Q: The target is a putative histidine kinase protein from bacteria, possibly a single domain of it.

Target sequence: MTLILLVEDNDMNRDMLSRRLQRRQYRVTTANNGAIAVEKATLEKPDLILMDMELPIKDGWTASREIKATLDTPIIALTAHALSGDRDKALAAGCDDYTTKPINFDHLVAMIEQYLGKKNN

Starting minibinder: SEEEEKFIKFLAKKYYKKFKKQLKERGLPPVSEKEFKKLLRKFLKFFHQNMNEEEPDPEDLYEDFFHTIELILKKLR

Modelled complex:
Amino acid sequence: MTLILLVEDNDMNRDMLSRRLQRRQYRVTTANNGAIAVEKATLEKPDLILMDMELPIKDGWTASREIKATLDTPIIALTAHALSGDRDKALAAGCDDYTTKPINFDHLVAMIEQYLGKKNN
Amino acid sequence: SEEEEKFIKFLAKKYYKKFKKQLKERGLPPVSEKEFKKLLRKFLKFFHQNMNEEEPDPEDLYEDFFHTIELILKKLR
């Protein structure tokens, strides 16, 4: 069963997204800041990471860079806006892809399955 | 808006009885229908700020709503 690490600092949004992912038959572990995200990526070895880029303590760009230094785990960035700068920053941090908020959940699931399929190929 | 209020009335008609039952089952304080509609308005604003769904499934939306309210109510303790 696929384990997803969801990194999001807003309690309500984190709960809502986590429950929606669980209804799609994913296991979900969560982090509310970038430092916990790095720790859990290392300890729990999720199959894919959803990384909000605007996080307290350690931002998502920094956390993504640290995770990719030692792991090949796919990271999909969740960004506040579609400016090309955010895309370039996500890719420079080592993220495998990005999507913008507000989240299109069906599109997000399709992205998740794409990167899980690449992992298997 | 008139469209949003029609949707809130629809959700209240469909789910308020279930909502009351679920609160009781979880030992949470009762909420009036007027307060339920007020919570729905606030939730829909939050939902549309965070999710891009043109025609959300009412059952999914209710489940998101109920668990969000449950989270809030448990934190107030």

A: All structures and binding outcomes discussed here are computed predictions, not measurements.

Q: How does Q22E/H67G fare, with mutations in the binder's first and third helices?

A: It ranks higher and becomes the incumbent. Binder H67 rests against target R19, whereas glycine only grazes target D15 and R19. Binder E70 gains a salt bridge to R19, perhaps because removing the ring makes room, while binder I72 loses contact with target M12. Position 22 has no lasting target contact either way, but the mutations arrive together, so neither can take sole credit.

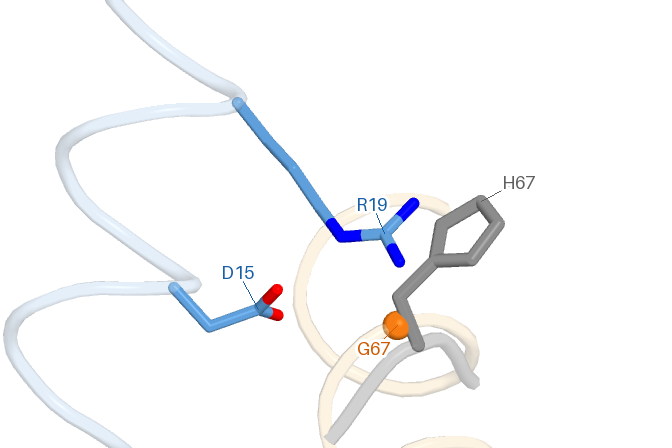
H67G beside target D15 and R19, with the old side chain in gray, the new in orange and target residues in blue. Each close-up shows one of several predicted models, with close polar atoms joined by dashes; some don't hold up in repeat predictions, and the text doesn't count them.

Q: What about F46S/N52V, in the second helix and the loop after it?

A: Computed binding goes down sharply. Binder F46 lies against target M12, N13 and M16, and the small, polar serine keeps none of those contacts. Valine at 52 preserves the packing with target P102 and N104 and the backbone hydrogen bond to I103. Losing the aromatic ring is the likelier cause, though this variant does not isolate it.

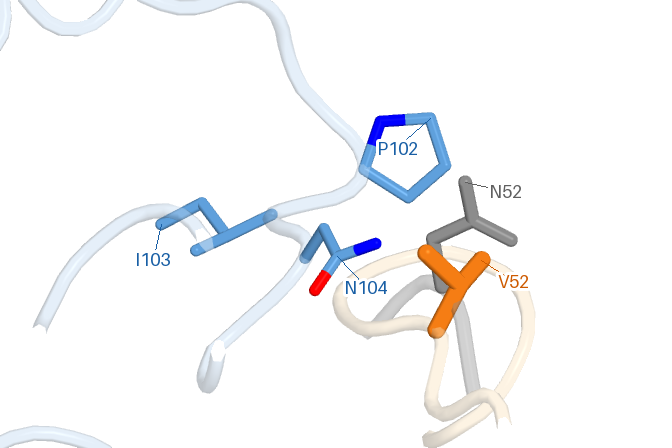
N52V with target P102, I103 and N104.

Q: What does E70P do in the third helix?

A: It ranks far lower. The salt bridge to target R19 disappears, binder K75 loses its own to target D11, and binder I72 and K75 settle against target M12. Proline cannot donate a backbone hydrogen bond, so these shifts may reflect a distorted helix.

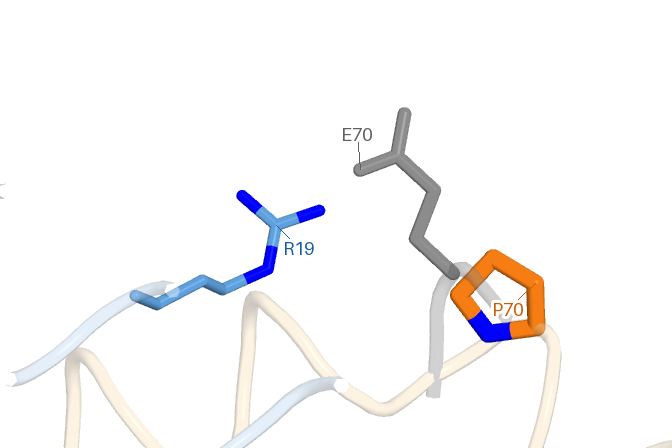
E70P with target R19.

Q: And M51Q, in the loop between the second and third helices?

A: That brings a large drop in computed binding. Binder M51 nestles against target M16 and F105. Glutamine still touches M16 and adds a hydrogen bond to target R20, but loses F105. A polar amide seems a poor substitute for methionine on this hydrophobic patch.

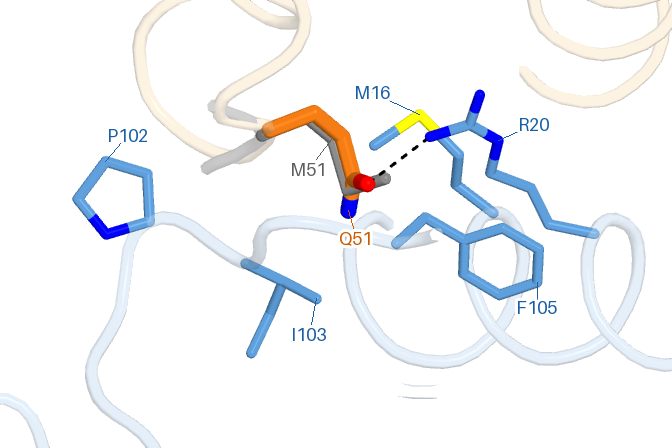
M51Q among target M16, R20, P102, I103 and F105.

Q: Back in the third helix, how does E70Y compare?

A: It ranks about level with the incumbent, which stays. Tyrosine gives up the salt bridge to target R19 and finds no stable replacement. That bridge therefore looks dispensable, suggesting that proline's cost at this position comes from its effect on the backbone.

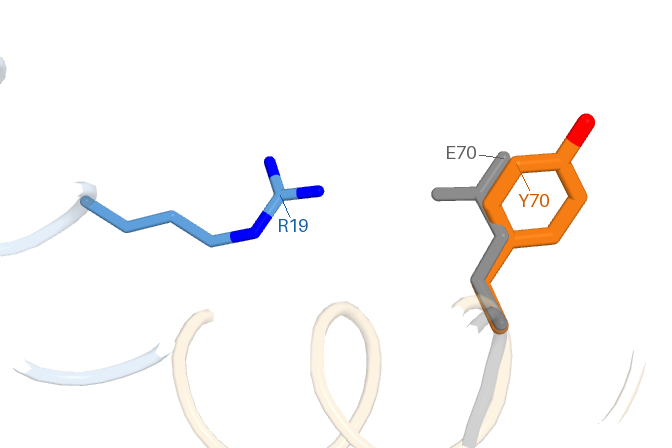
E70Y with target R19.

Q: What happens with M51W/G67W, placing tryptophans in the loop and third helix?

A: Computed binding goes down. Binder W51 retains target M16 and F105 and also reaches L17, R20 and I103, while binder W67 leans on target R19. However, binder F46 loses target M16, and binder E70 loses its bridge to R19. The large rings may crowd their neighbours, but their separate effects are unknown.

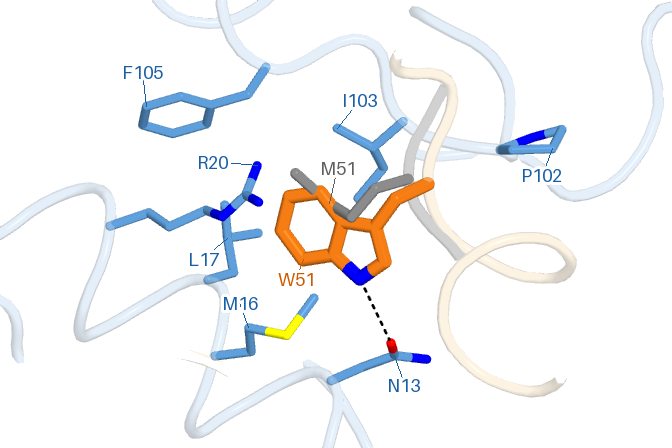
M51W among target N13, M16, L17, R20, P102, I103 and F105.

Q: How about E53Y/D64T, also in the loop and third helix?

A: This variant ranks much lower. Binder E53 loses its salt bridge to target R20. At binder position 64, bridges to target R20 and R23 give way to a hydrogen bond with R23. Other contacts rearrange, with binder D60 picking up R20 and binder F43 leaving target M16. Removing negative charge beside these arginines plausibly explains the drop, though neither mutation is tested alone.

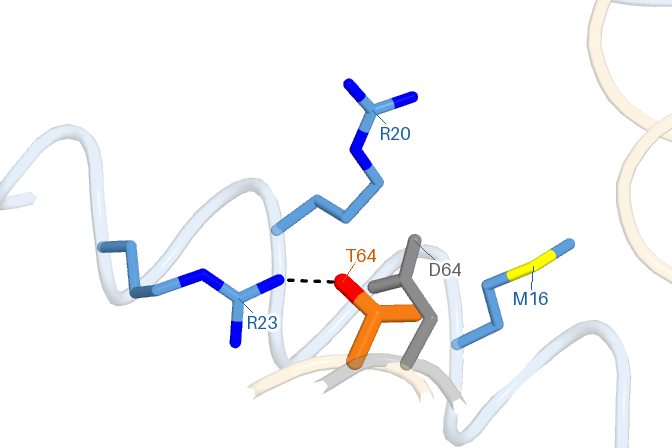
D64T with target M16, R20 and R23.

Q: What if the acid at 70 is shortened, with E70D?

A: Computed binding is essentially unchanged, and the incumbent keeps E70. Aspartate makes no salt bridge to target R19, which instead hydrogen bonds to the backbone of binder G67. Binder T68 and K75 gain some packing, and binder F43 loses some. Again, the bridge appears optional.

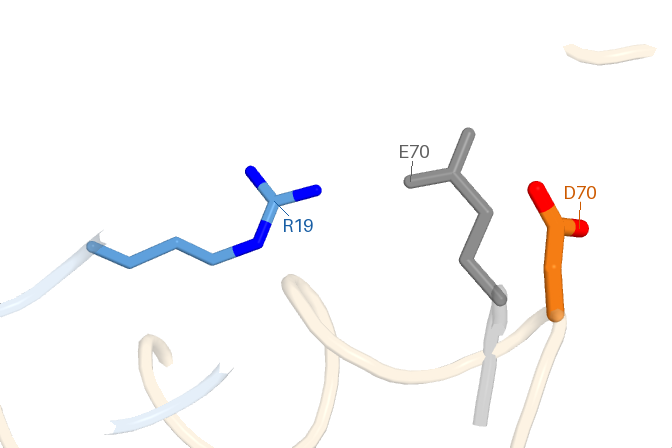
E70D with target R19.

Q: Where does F47Y, in the second helix, land?

A: It ranks about the same, so F47 stays. Phenylalanine sits against target M16, whereas tyrosine only brushes M16 and R20. Binder M51 gains contact with target I103, which may offset the looser fit.

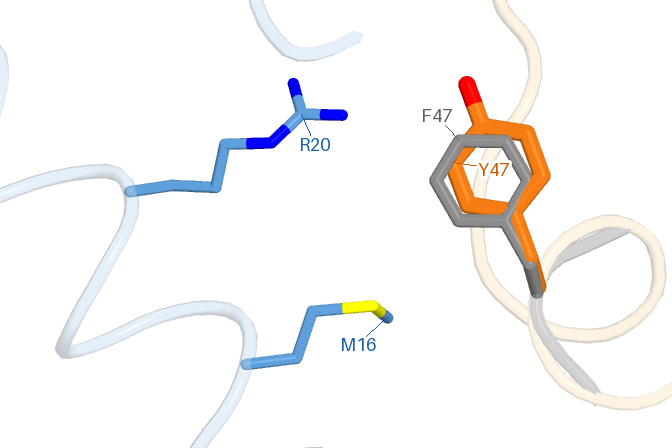
F47Y with target M16 and R20.

Q: What comes of M51Q/E63K, pairing the loop glutamine with a third-helix charge reversal?

A: It ranks lower than the incumbent. Binder Q51 again trades target F105 for a hydrogen bond to target R20, while position 63 touches target R23 with either charge. The drop is smaller than with M51Q alone, hinting that E63K compensates somewhat, although the contacts do not show how.

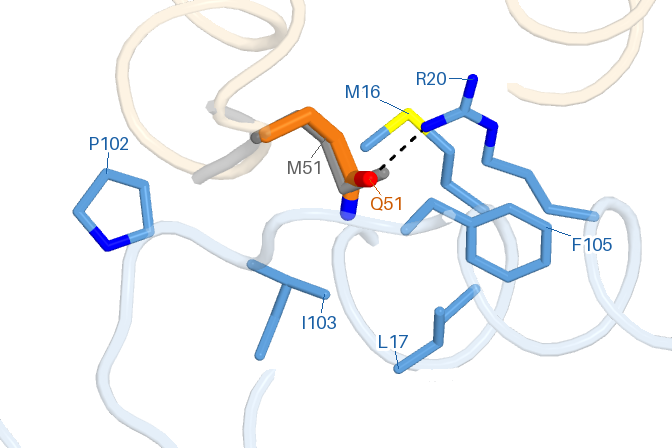
M51Q among target M16, L17, R20, P102, I103 and F105.

Q: And D60E, which lengthens an acid early in the third helix?

A: Computed binding goes up, and D60E joins Q22E/H67G in the incumbent. Aspartate forms a salt bridge with target R23. Glutamate keeps it and also lies against target R20, bridging to that as well. The extra methylene probably gives the charge better reach toward these arginines.

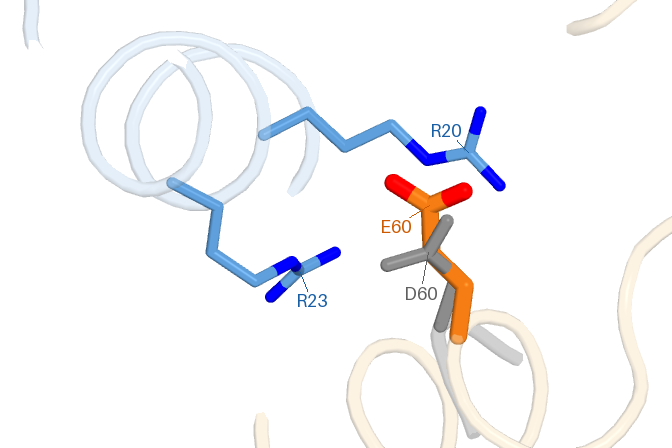
D60E with target R20 and R23.

Q: How does G67R do, farther along that helix?

A: It ranks far lower. Glycine hardly meets target D15 and R19, but arginine presses against R19, bringing positive charges together. Binder E70 loses its bridge to R19, and binder D64 its packing against target R20. Repulsion and crowding are both plausible, and the histidine and tryptophan comparisons also fit a preference for little bulk here.

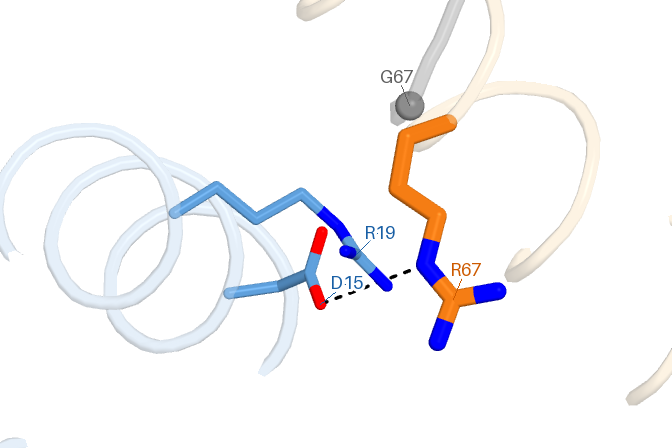
G67R with target D15 and R19.

Q: What is the result for E60P?

A: Computed binding goes down. The salt bridges to target R20 and R23 vanish, leaving only a glancing contact with R23. Binder N50 gains a hydrogen bond to target N13, apparently too little to compensate. The missing charge is a likely cause, and proline's backbone constraints may contribute.

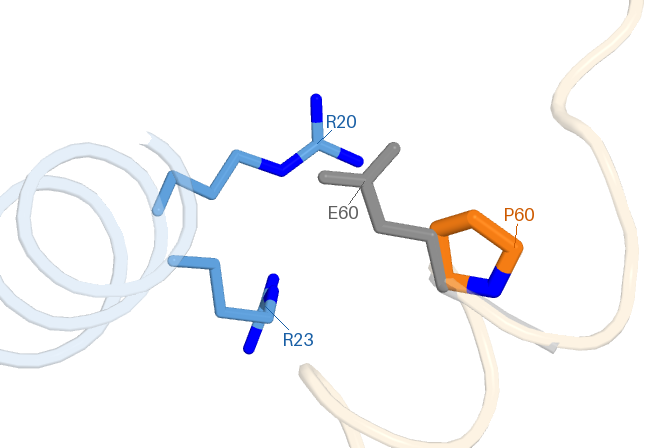
E60P with target R20 and R23.

Q: What about H48R, in the second helix?

A: The ranking holds about steady, and H48 is retained. Either side chain merely skims target P102, so this position seems peripheral to the interface.

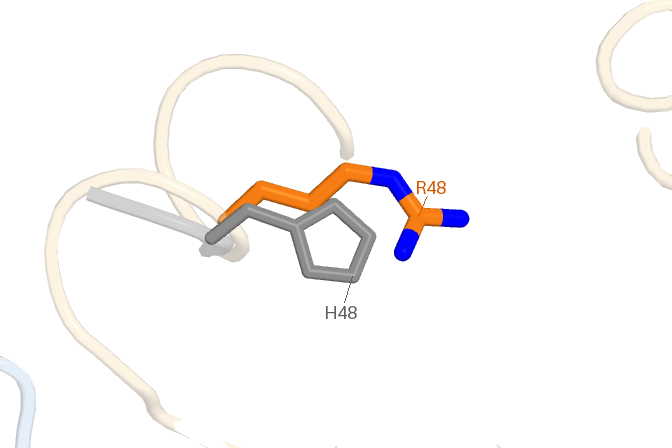
H48R, with no target residue near enough to be drawn.

Q: How does L71R, in the third helix, compare?

A: It ranks lower. Binder L71 rests on target M12 and D15. Arginine keeps D15 but loses M12 and comes close to the positively charged target R14. Exchanging a hydrophobic contact for charge repulsion probably accounts for the decline.

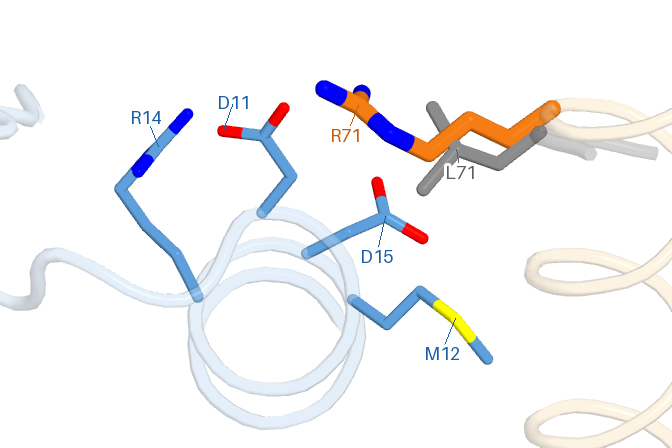
L71R with target D11, M12, R14 and D15.

Q: And N52P, in the loop?

A: Computed binding goes down steeply. Proline still touches target P102, but loses N104 and the backbone hydrogen bond to I103. Binder E70 also loses its bridge to target R19. Proline lacks the backbone NH that asparagine and valine both offer, so disrupted pairing with I103 is the likely explanation.

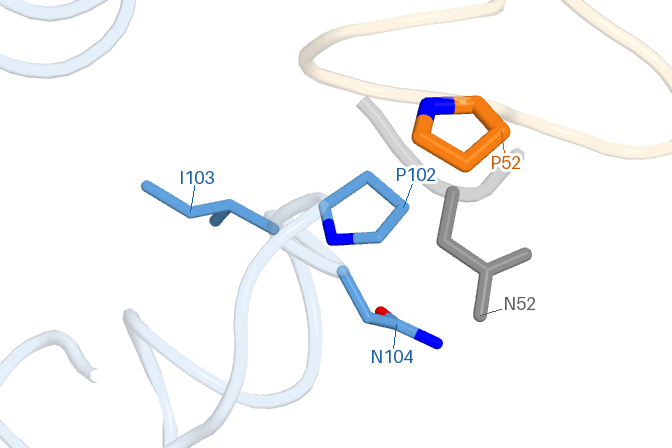
N52P with target P102, I103 and N104.

Q: What does E63L do in the third helix?

A: It ranks higher and becomes the incumbent. Binder E63 scarcely reaches target R23, whereas leucine fits against it, plausibly along the nonpolar part of the arginine side chain. Binder E60 loses its packing and salt bridge with target R20, so those contacts appear unnecessary in this setting.

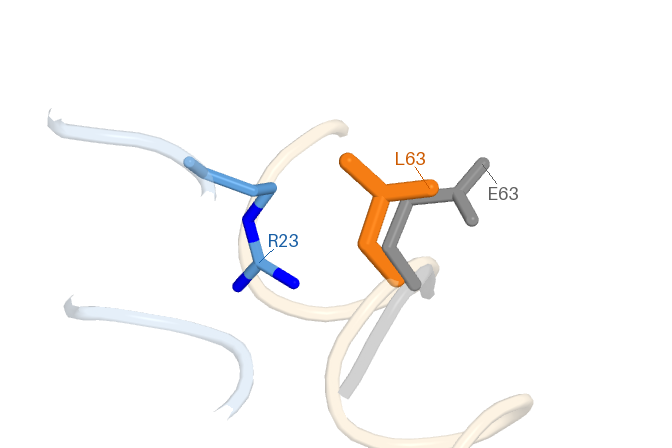
E63L with target R23.

Q: Which design is best overall?

A: The one carrying Q22E/D60E/E63L/H67G. It ranks far higher than the starting design, and its interface is predicted with confidence.

Final sequence: SEEEEKFIKFLAKKYYKKFKKELKERGLPPVSEKEFKKLLRKFLKFFHQNMNEEEPDPEELYLDFFGTIELILKKLR

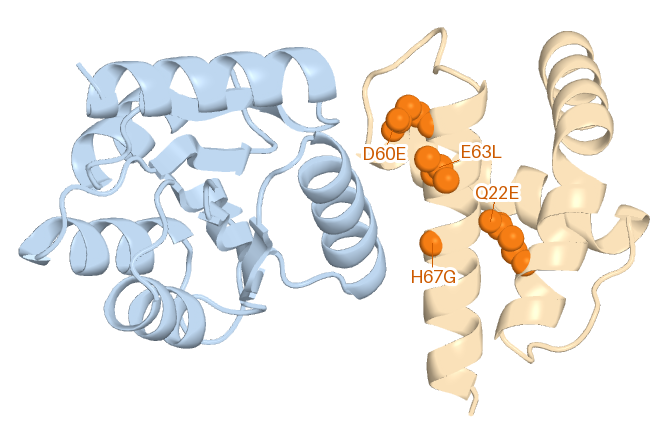
The whole final complex, with the target in pale blue, the binder in pale orange and side chains that differ from the start as orange spheres.

Q: What does this target want from a binder?

A: The predictions favor hydrophobic cover over target M12, M16, L17 and F105. Binder F46, M51 and L71 supply it, supported by F43, F47 and T68. The clearest evidence is for methionine at 51 and leucine at 71, while 47 tolerates tyrosine. Alongside them, the backbones of binder N50 and N52 pair with target I103.

Near target R20 and R23, the predictions favor acids at binder positions 53, 60 and 64, with glutamate over aspartate at 60, plus leucine at 63. Opposite target R19, a small residue at binder position 67 appears to suit, while the acid at 70 is replaceable. Binder K75 pairs with target D11, though it is never mutated.

For computed binding, the changes to avoid are polar replacements on the hydrophobic patch, stripping the acids that bridge to R20 and R23, arginine facing target R14 or R19, and proline at binder positions 52, 60 or 70.